Target, a Bacillota anti-sigma factor antagonist: MKIEKTVDGTAAMLSLSGSLDALTAGELEAAVAALGEGITDLVLDLEKLEYVSSAGLRQFALAQRRMAGKGSFSLVRVPAFVRDVLTMTGLINHMEVLG

Starting binder, a 94-residue minibinder: SVDEIFDKLVQVFKLAKKNPNNSKTLKKYLKLLDQIKQELDEYPDDDEDAEFIKILVDHMKNLFRKALKAINSGNEEEEKKYEKKIKKFAKLFA

Folding the sequences together gives this model.
């Protein structure tokens, strides 16, 4: 899996490419952990995400927890299959999905 | 640990993917999910990791209950509907 980070002030975007599963979930976890303490707003850009497993969905929830009390967490450019997964699991009601 | 509880949940999903979802298997899965829920209830309410798993457990229990209701009522259209939903959901975890 490939993760590209962009930072604008206190906001960071992580752009995910490839498959997010049990084998790659640690890569996302590490990227979120590496964000500086000055980052208060995190956006995950899912446009190039090709697959997400339950382990991947868990990492979205953990990233959201990391931003709790600091600012905001959202998912953007969410492919239809990811939106279907979030709806099917009930997670769509617990995450901010923009686009 | 929460990781071990998540692994137990994944095993329920694998069983639901591989096997027919009939009255007996659905009742078995509901008992397993009740046990998982009880283990999760021992974690603080502000544990986001445990809360994430509770959301999945509650959603899957709802699917299993609806499937069981459809079977008990003989509603073949609803049986097929929830069988498809269960298989689709389980594929995420297998």
């Amino acid at each position: 899996m490939k993760i590209e980070k962009t930072v604008d002030g206190t906001a960071a975007m992580l752009s995910l490419s490839g498959s997010l599963d049990a084998l790659t979930a640690g890569e996302l976890e590490a990227a979120v952990a590496a964000l500086g303490e000055g980052i208060t707003d995190l956006v995950l850009d899912l446009e190039k995400l090709e697959y997400v497993s339950s382990a991947g969905l868990r990492q979205f929830a953990l990233a959201q927890r990391r931003m709790a009390g600091k600012g905001s967490f959202s998912l953007v450019r969410v492919p239809a299959f990811v939106r279907d997964v979030l709806t099917m699991t009930g997670l769509i009601n617990h995450m901010e999905v923009l686009g | 640990s929460v990781d071990e509880i998540f692994d137990k949940l994944v095993q329920v999903f694998k069983l639901a993917k591989k096997n027919p979802n009939n009255s007996k298997t659905l009742k078995k899965y509901l008992k397993l999910l009740d046990q998982i829920k009880q283990e999760l209830d021992e974690y603080p309410d502000d544990d986001e990791d445990a809360e994430f798993i509770k959301i999945l457990v509650d959603h899957m229990k709802n699917l299993f209950r609806k499937a069981l209701k459809a079977i008990n009522s003989g509603n073949e259209e609803e049986e097929k509907k929830y069988e498809k939903k269960i298989k689709k959901f389980a594929k995420l975890f297998a």

The site on the target is largely helical. It combines a hydrophobic surface (Leu57, Ala61, Leu62, Val85, Met88, Leu91) with the polar Ser54, Thr89 and His94 and the charged Arg58, Arg65 and Asp84. The starting binder engages it mainly through helices 3 and 4, with salt bridges from binder Asp3 and Asp49 to target Arg58 and from binder Asp47 to target Arg65. All structures and binding outcomes described here come from computation, not experiment. Every mutation is in the binder, and each mutant is built on, and compared with, the best design so far.

## Mutant 1: A94D

Against the starting design, A94D is predicted to give a better binder, and it is carried forward. Neither alanine nor aspartate at the binder's C terminus holds a steady contact with the target. Nearby, the backbone of binder Leu92 gains a further hydrogen bond to target Ser54, and on helix 3 Ile55 now meets target Gly90. Any benefit therefore seems indirect, perhaps a small change in how the binder sits.

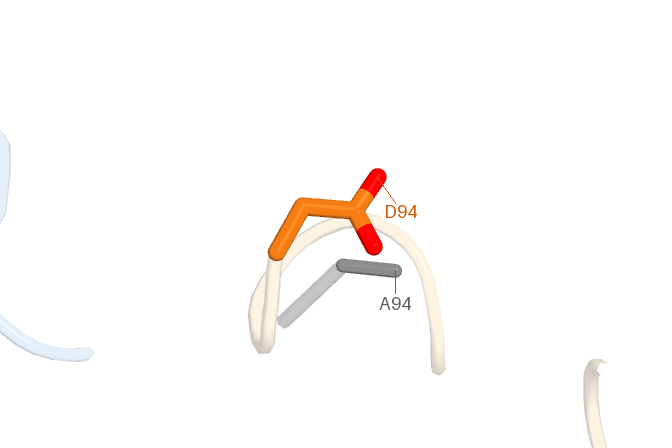
Close-up of A94D, with the old side chain gray and the new one orange; target residues, blue in these views, are too distant to be drawn here. These views use one predicted model apiece and draw its polar contacts as dashes; the text goes by what most predictions agree on, which may be fewer bonds.

## Mutant 2: D49W

D49W weakens predicted affinity for the target and is not kept. Binder Asp49, on helix 3, forms a salt bridge with target Arg58 and lies against Leu62. Tryptophan removes the negative charge and adds considerable bulk. Either change could matter, but the mutant has no reliable modelled pose from which to judge.

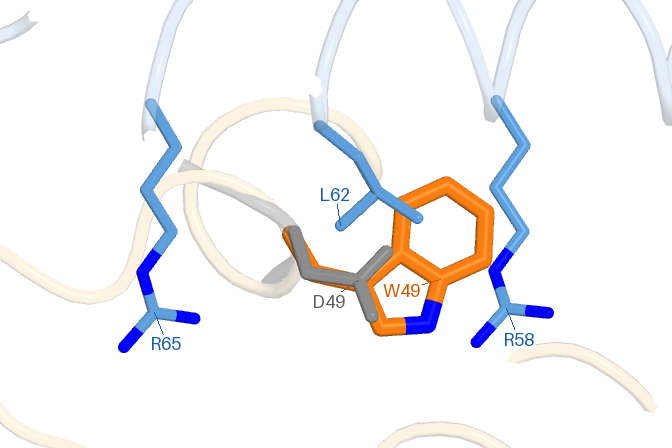
D49W beside target Arg58, Leu62 and Arg65.

## Mutant 3: D49F

With D49F in the binder, the target is expected to find it a looser partner, so Asp49 stays. Phenylalanine rests against target Arg58 but cannot form the salt bridge, and it loses the contact with Leu62. Binder Leu92 also gives up its recently gained hydrogen bond to target Ser54. Together with D49W, this suggests that an aromatic ring is a poor substitute for a carboxylate facing this arginine.

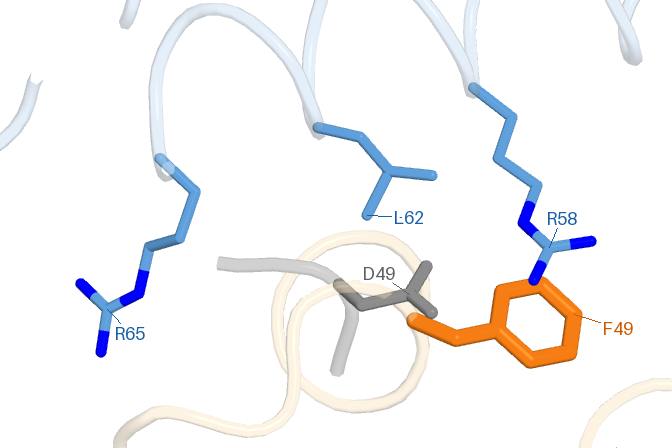
D49F with target Arg58, Leu62 and Arg65.

## Mutant 4: H59N

H59N is predicted to make a better binder than the best design so far, and it is carried forward. Binder His59, on helix 3, hydrogen-bonds to the backbone of target Met88 and touches Met88 and Thr89. Asparagine bonds instead to the backbone of Thr89 and stays in contact with that residue alone. The compact, neutral amide may fit this stretch of exposed backbone better than the ring does.

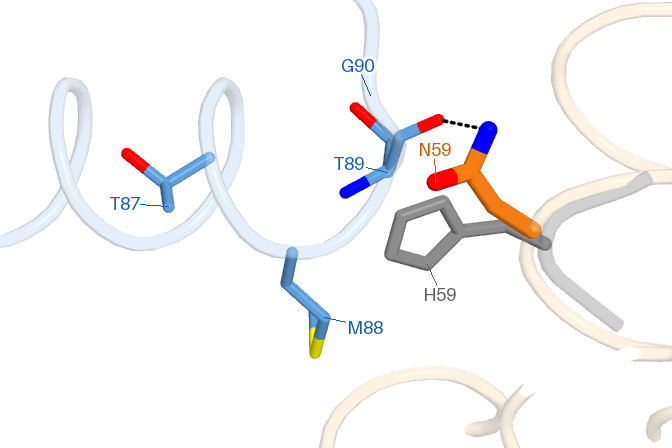
H59N near target Thr87, Met88, Thr89 and Gly90.

## Mutant 5: D47S+E48L+F89D

D47S+E48L+F89D sharply lowers computed affinity and is discarded. Beforehand, binder Asp47 only grazes target Arg65, Glu48 rests on that arginine, and Phe89 covers target Met88 and Thr89. The mutant cannot be placed on the target with confidence. Putting a charge where Phe89 makes nonpolar contact is a plausible cause, although the mutations are not tested separately.

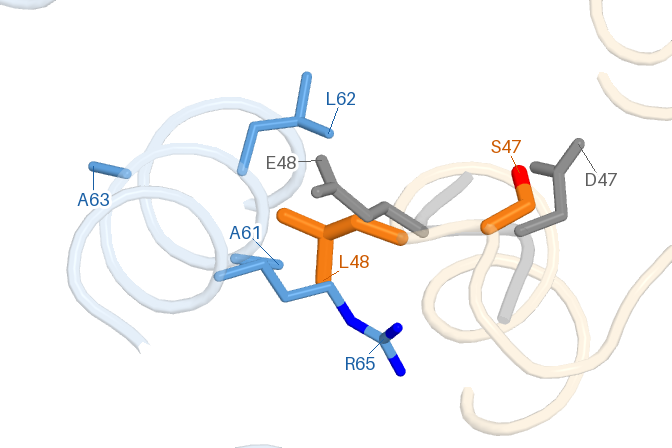
E48L and D47S, with the mutant laid onto the earlier design's pose, beside target Ala61, Leu62, Ala63 and Arg65.

## Mutant 6: I55W+L56Q+N59H

If I55W+L56Q+N59H is introduced, the target is predicted to find a much looser partner, and the set is dropped. On binder helix 3, Trp55 keeps the isoleucine's contacts with target Leu91 and His94 but loses Gly90. Gln56 only brushes target Thr89, against which leucine sat firmly, and His59 returns its hydrogen bond to the backbone of target Met88. Binder Phe89 also loses Met88.

A new salt bridge from binder Glu51 to target Arg65 does not compensate. Reversing the favorable H59N probably contributes, as may the looser fit around target Thr89.

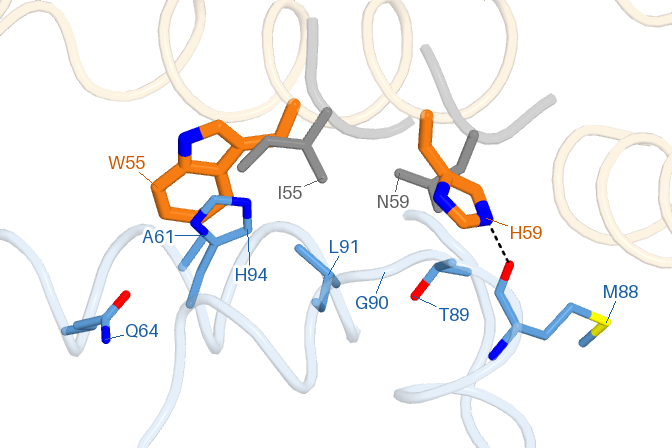
I55W and N59H among target residues including Met88, Thr89, Gly90, Leu91 and His94.

## Mutant 7: D41A+E48V

Relative to the best design so far, D41A+E48V yields a better predicted binder, and both mutations are kept. Binder position 41, on helix 2, has no steady target contact in either form. On helix 3, Glu48 touched only target Arg65, whereas Val48 also reaches Ala61 and Leu62. A small hydrophobic side chain plausibly suits this nonpolar patch, though D41A may contribute too. The gain comes even though binder Asp3 loses its salt bridge to target Arg58 and binder Phe52 loses target Ala61.

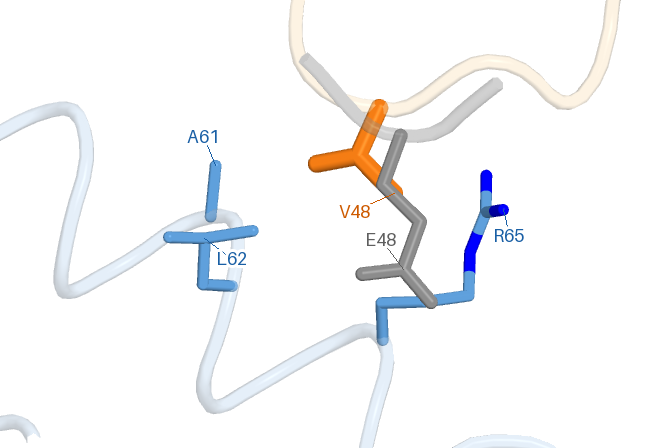
E48V with target Ala61, Leu62 and Arg65.

## Mutant 8: D49F+L92P

D49F+L92P greatly weakens modelled affinity and is not retained. Binder Phe49 touches target Arg58 and Leu62, again without the salt bridge. On helix 4, Pro92 keeps the main-chain pairing with target Ser54 but loses leucine's additional hydrogen bond to it. It stays on target Val85 while exchanging Met88 for Ser53 and Leu57.

Binder helix 1 gains contacts, but Val48 withdraws from target Ala61 and Leu62, and Ile55 from Gly90. D49F alone was already unfavorable, and proline may add to the cost by distorting the end of the helix.

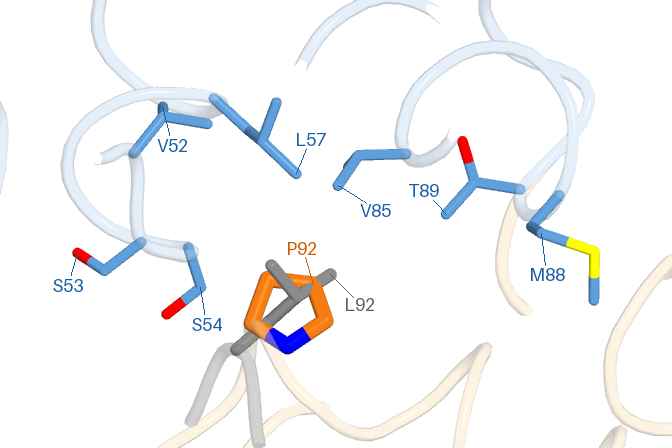
L92P among target residues including Ser53, Ser54, Leu57, Val85 and Met88.

## Mutant 9: F6Y+N59D+F89Q

A binder carrying F6Y+N59D+F89Q is expected to be a far looser partner for the target, so none of these is kept. Binder Tyr6 adds a hydrogen bond to target Ser54, which phenylalanine scarcely reached, and Asp3 regains target Arg58. However, binder Asp59 loses the bond to the backbone of target Thr89, probably because a carboxylate cannot donate a hydrogen as an amide can. Gln89 makes only marginal contact with target Met88 and Thr89, which Phe89 covered. These losses appear to outweigh the gains on helix 1.

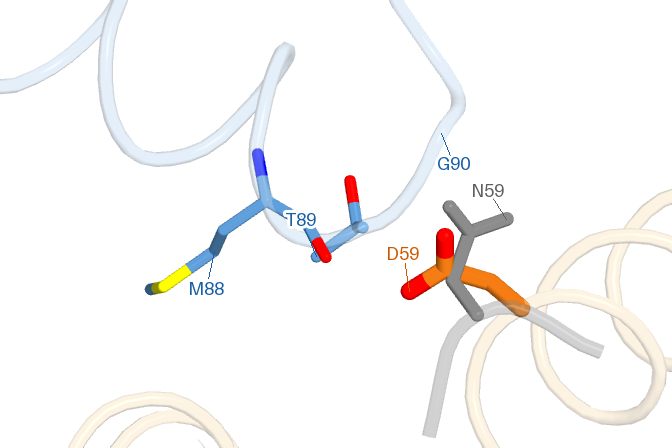
N59D beside target Met88, Thr89 and Gly90.

## Mutant 10: F6G+N62K+K85R

F6G+N62K+K85R is computed to give a better binder and becomes the best design so far. Gly6 gives up the binder's faint contact with target Ser54, and binder position 62 has no steady contact before or after. On helix 4, Arg85 skims target Met88 just as lysine did. The contacts do not explain the improvement, but they suggest that Phe6 is dispensable.

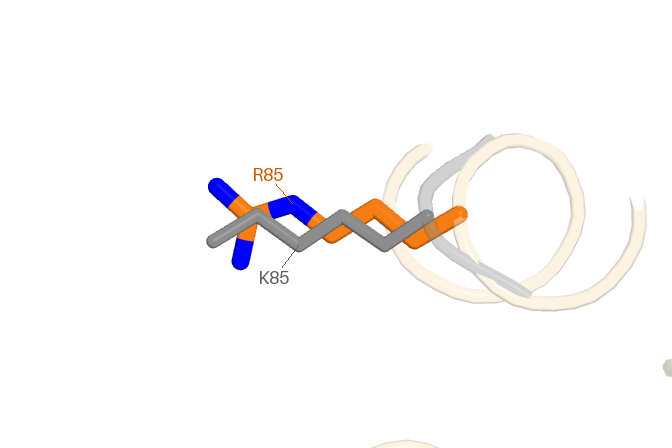
Close-up of K85R, with no target residue near enough to be drawn.

## Mutant 11: R65S

R65S leaves predicted affinity about as it is and is not adopted. This arginine belongs to binder helix 3 and is distinct from the target's Arg65. Neither it nor serine makes steady contact with the target, consistent with the neutral result.

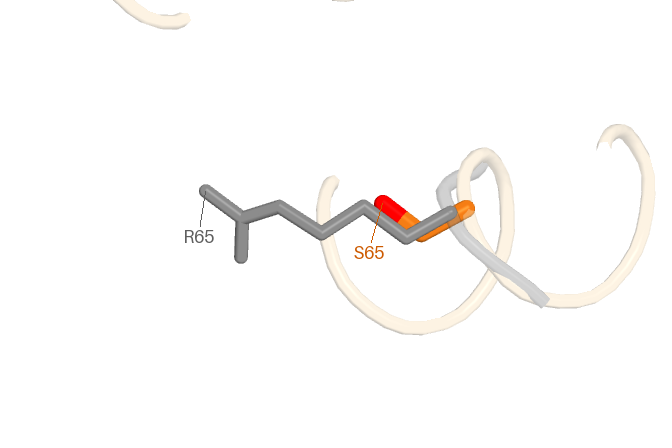
Close-up of binder R65S, with no target residue in drawing range.

## Mutant 12: N22T+I53L+K81F

With N22T+I53L+K81F, the target is predicted to find a tighter partner, and the whole set is carried forward. These binder positions lie in a loop, helix 3 and helix 4, respectively, and none steadily touches the target before or after. Binder Arg85, however, now forms a salt bridge with target Asp84 and settles onto Met88. Position 81 is one helical turn from Arg85 and might influence its placement, but no mutation is isolated.

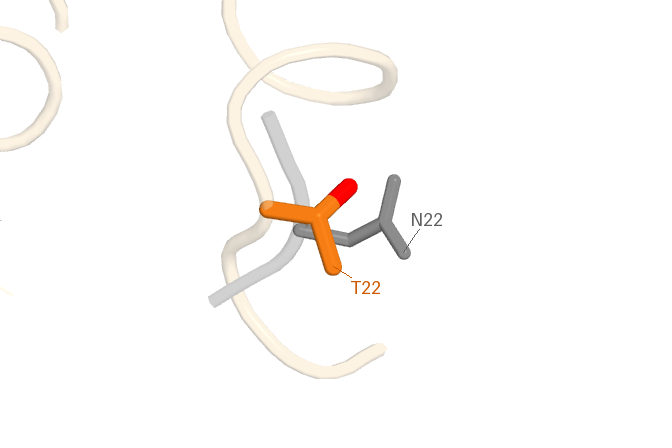
Close-up of N22T, with no target residue close enough to show.

## Mutant 13: V48A+L92K

Against the best design so far, V48A+L92K leaves a much poorer predicted binder and is discarded. Binder Ala48 keeps target Arg65 but no longer reaches Ala61 or Leu62. Lys92 loses leucine's backbone hydrogen bonds to target Ser54, bonding instead to the backbone of Val52 and lying along Ser53, Leu57 and Val85. Binder Phe93 picks up target Leu57 and Thr89, without rescuing the mutant. Both the reduced packing at position 48 and the lost Ser54 bonds are likely costs.

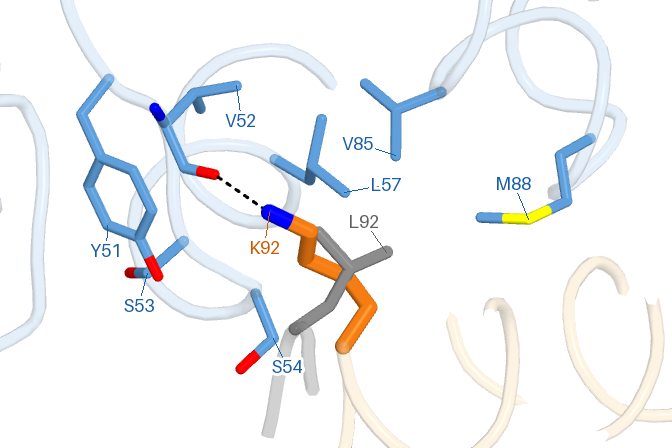
L92K among target residues including Val52, Ser53, Ser54, Leu57 and Val85.

## Mutant 14: V48I+N59S+L92T

V48I+N59S+L92T markedly reduces predicted affinity and is set aside. Binder Ile48 touches the same target residues as valine, and Ser59 hydrogen-bonds to the backbone of both target Thr89 and Gly90. Thr92 preserves the backbone bonds to target Ser54 but loses Val85. That missing hydrophobic contact is the most visible defect, suggesting that the side chain at position 92 matters as well as its backbone, although the other mutations may share the cost.

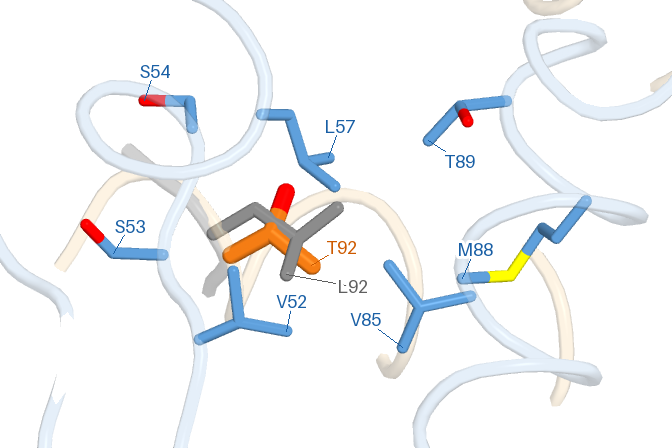
L92T with target residues including Ser54, Leu57, Val85 and Met88.

## Mutant 15: D46Q+V48L+I55T

If D46Q+V48L+I55T is engineered into the binder, the target is expected to find it a looser partner, and the set is not kept. In the best design so far, binder loop residue Asp46 holds target Arg65 through a salt bridge and a backbone hydrogen bond. Neutral Gln46 retains neither. Leu48 loses target Ala61, while the smaller, more polar Thr55 keeps Gly90 but loses Leu91 and His94. Each mutation removes contact, so any of them could contribute.

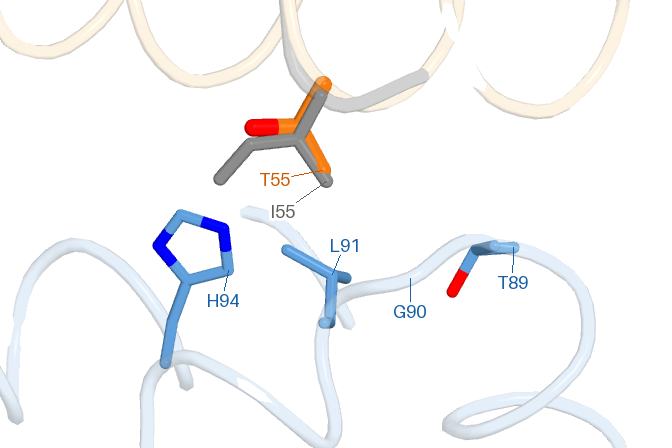
I55T beside target Thr89, Gly90, Leu91 and His94.

## Mutant 16: F52Y+F93T

F52Y+F93T is predicted to make a far poorer binder, and both phenylalanines stay. Binder Tyr52, on helix 3, keeps the contacts with target Leu57, Arg58 and Leu91 and adds a hydrogen bond to the backbone of Ser54. On helix 4, Thr93 hardly reaches target Ser54, against which Phe93 rested. The cost may come from burying a hydroxyl in a largely nonpolar site, from removing the ring at position 93, or from both.

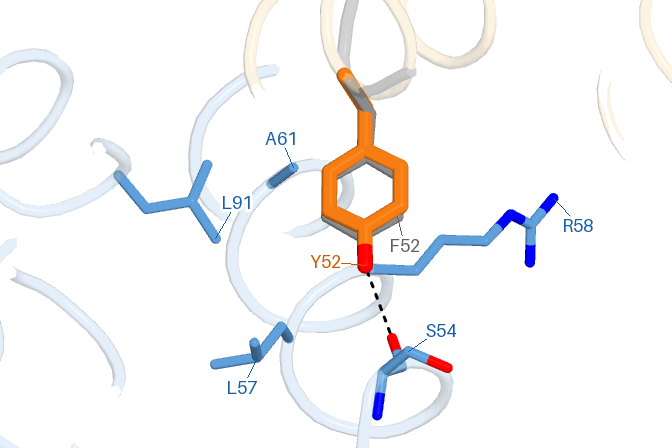
F52Y with target Ser54, Leu57, Arg58, Ala61 and Leu91.

## Mutant 17: D46S+R85K+L92I

D46S+R85K+L92I strongly weakens computed affinity and is dropped. Binder Ser46 makes only glancing contact with target Arg65, losing the aspartate's salt bridge and backbone bond. Lys85 keeps a positive charge, yet loses the salt bridge to target Asp84 and most of the contact with Met88. Ile92 retains leucine's contacts with target Ser54 and Val85. The lost charge pairs are the most evident explanation, though a cost from isoleucine's different shape cannot be excluded.

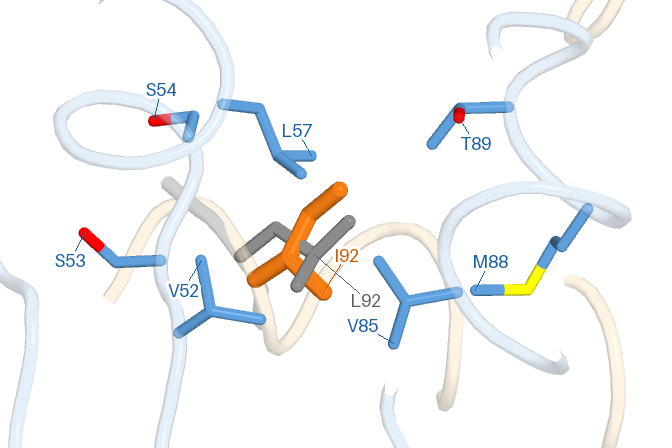
L92I among target residues including Ser54, Leu57, Val85 and Met88.

## Mutant 18: E77K

With E77K, the target is predicted to find an essentially unchanged partner, so Glu77 stays. This position on binder helix 4 has no steady target contact with either side chain, which probably explains why reversing its charge matters so little.

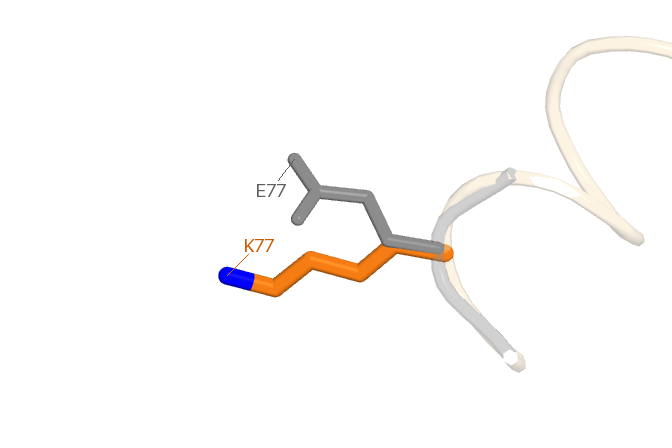
Close-up of E77K, with no target residue near enough to appear.

## Mutant 19: L56A+R85L+K88E

Compared with the best design so far, L56A+R85L+K88E gives a much poorer predicted binder and is discarded. Binder Leu56 had rested on target Thr89, while Arg85 and Lys88 each paired with target Asp84 and lay against Met88. No dependable pose is obtained for the mutant. Removing both positive charges and placing a glutamate near target Asp84 would plausibly be unfavorable, as would shortening Leu56.

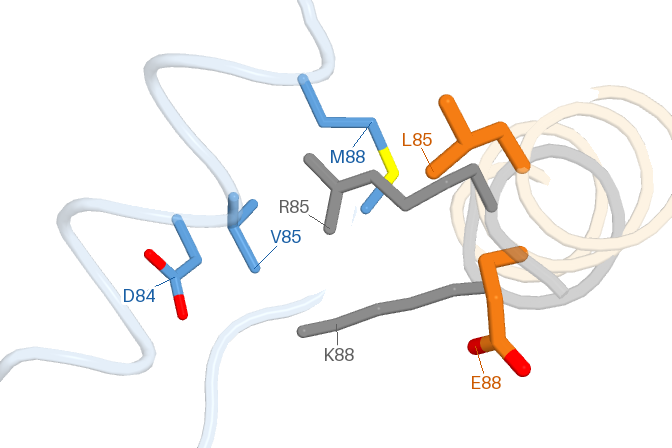
K88E and R85L with target Asp84, Val85 and Met88.

## Final design and the target's preferences

The best design overall is mutant 12, which carries F6G+N22T+D41A+E48V+I53L+H59N+N62K+K81F+K85R+A94D. It is predicted to bind far better than the starting design, with a confidently modelled interface.

Final sequence: SVDEIGDKLVQVFKLAKKNPNTSKTLKKYLKLLDQIKQELAEYPDDDVDAEFLKILVDNMKKLFRKALKAINSGNEEEEKFYEKRIKKFAKLFD

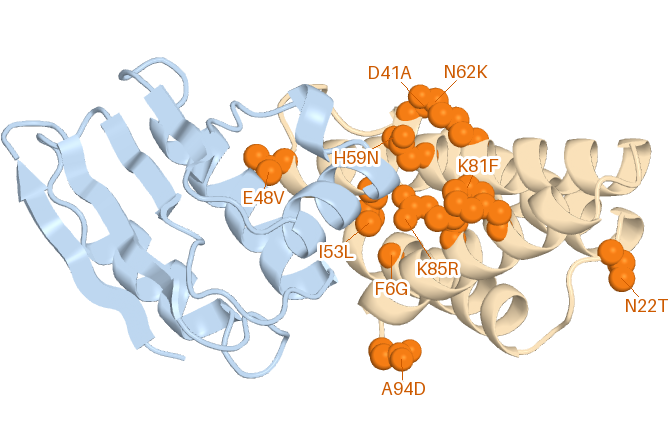
The whole final complex, with the target pale blue, the binder pale orange and side chains that differ from the start shown as orange spheres.

The predictions favor a hydrophobic core on binder helices 3 and 4. Val48 fits target Ala61 and Leu62, Phe52 covers Leu57, Arg58 and Leu91, and Ile55 meets Gly90, Leu91 and His94. Binder Leu56 and Phe89 converge on target Thr89, with Phe89 also covering Met88. At the end of helix 4, Leu92 combines packing on target Val85 with backbone hydrogen bonds to Ser54, against which binder Phe93 also rests.

Around this core, the predictions favor complementary polar groups: acidic side chains at binder positions 46 and 49 for target Arg65 and Arg58, arginine at 85 and lysine at 88 for target Asp84, and asparagine at 59 for the backbone of target Thr89.

They disfavor aromatic replacements for binder Asp49, loss of the other charge pairs, and smaller or more polar residues in the core. Every mutant altering Leu92 or Phe89 fares far worse in the computations, and an added hydrogen bond does not ensure a gain. Apart from the preferences at positions 49 and 59, these interface conclusions rest on combined mutations and are correspondingly less certain.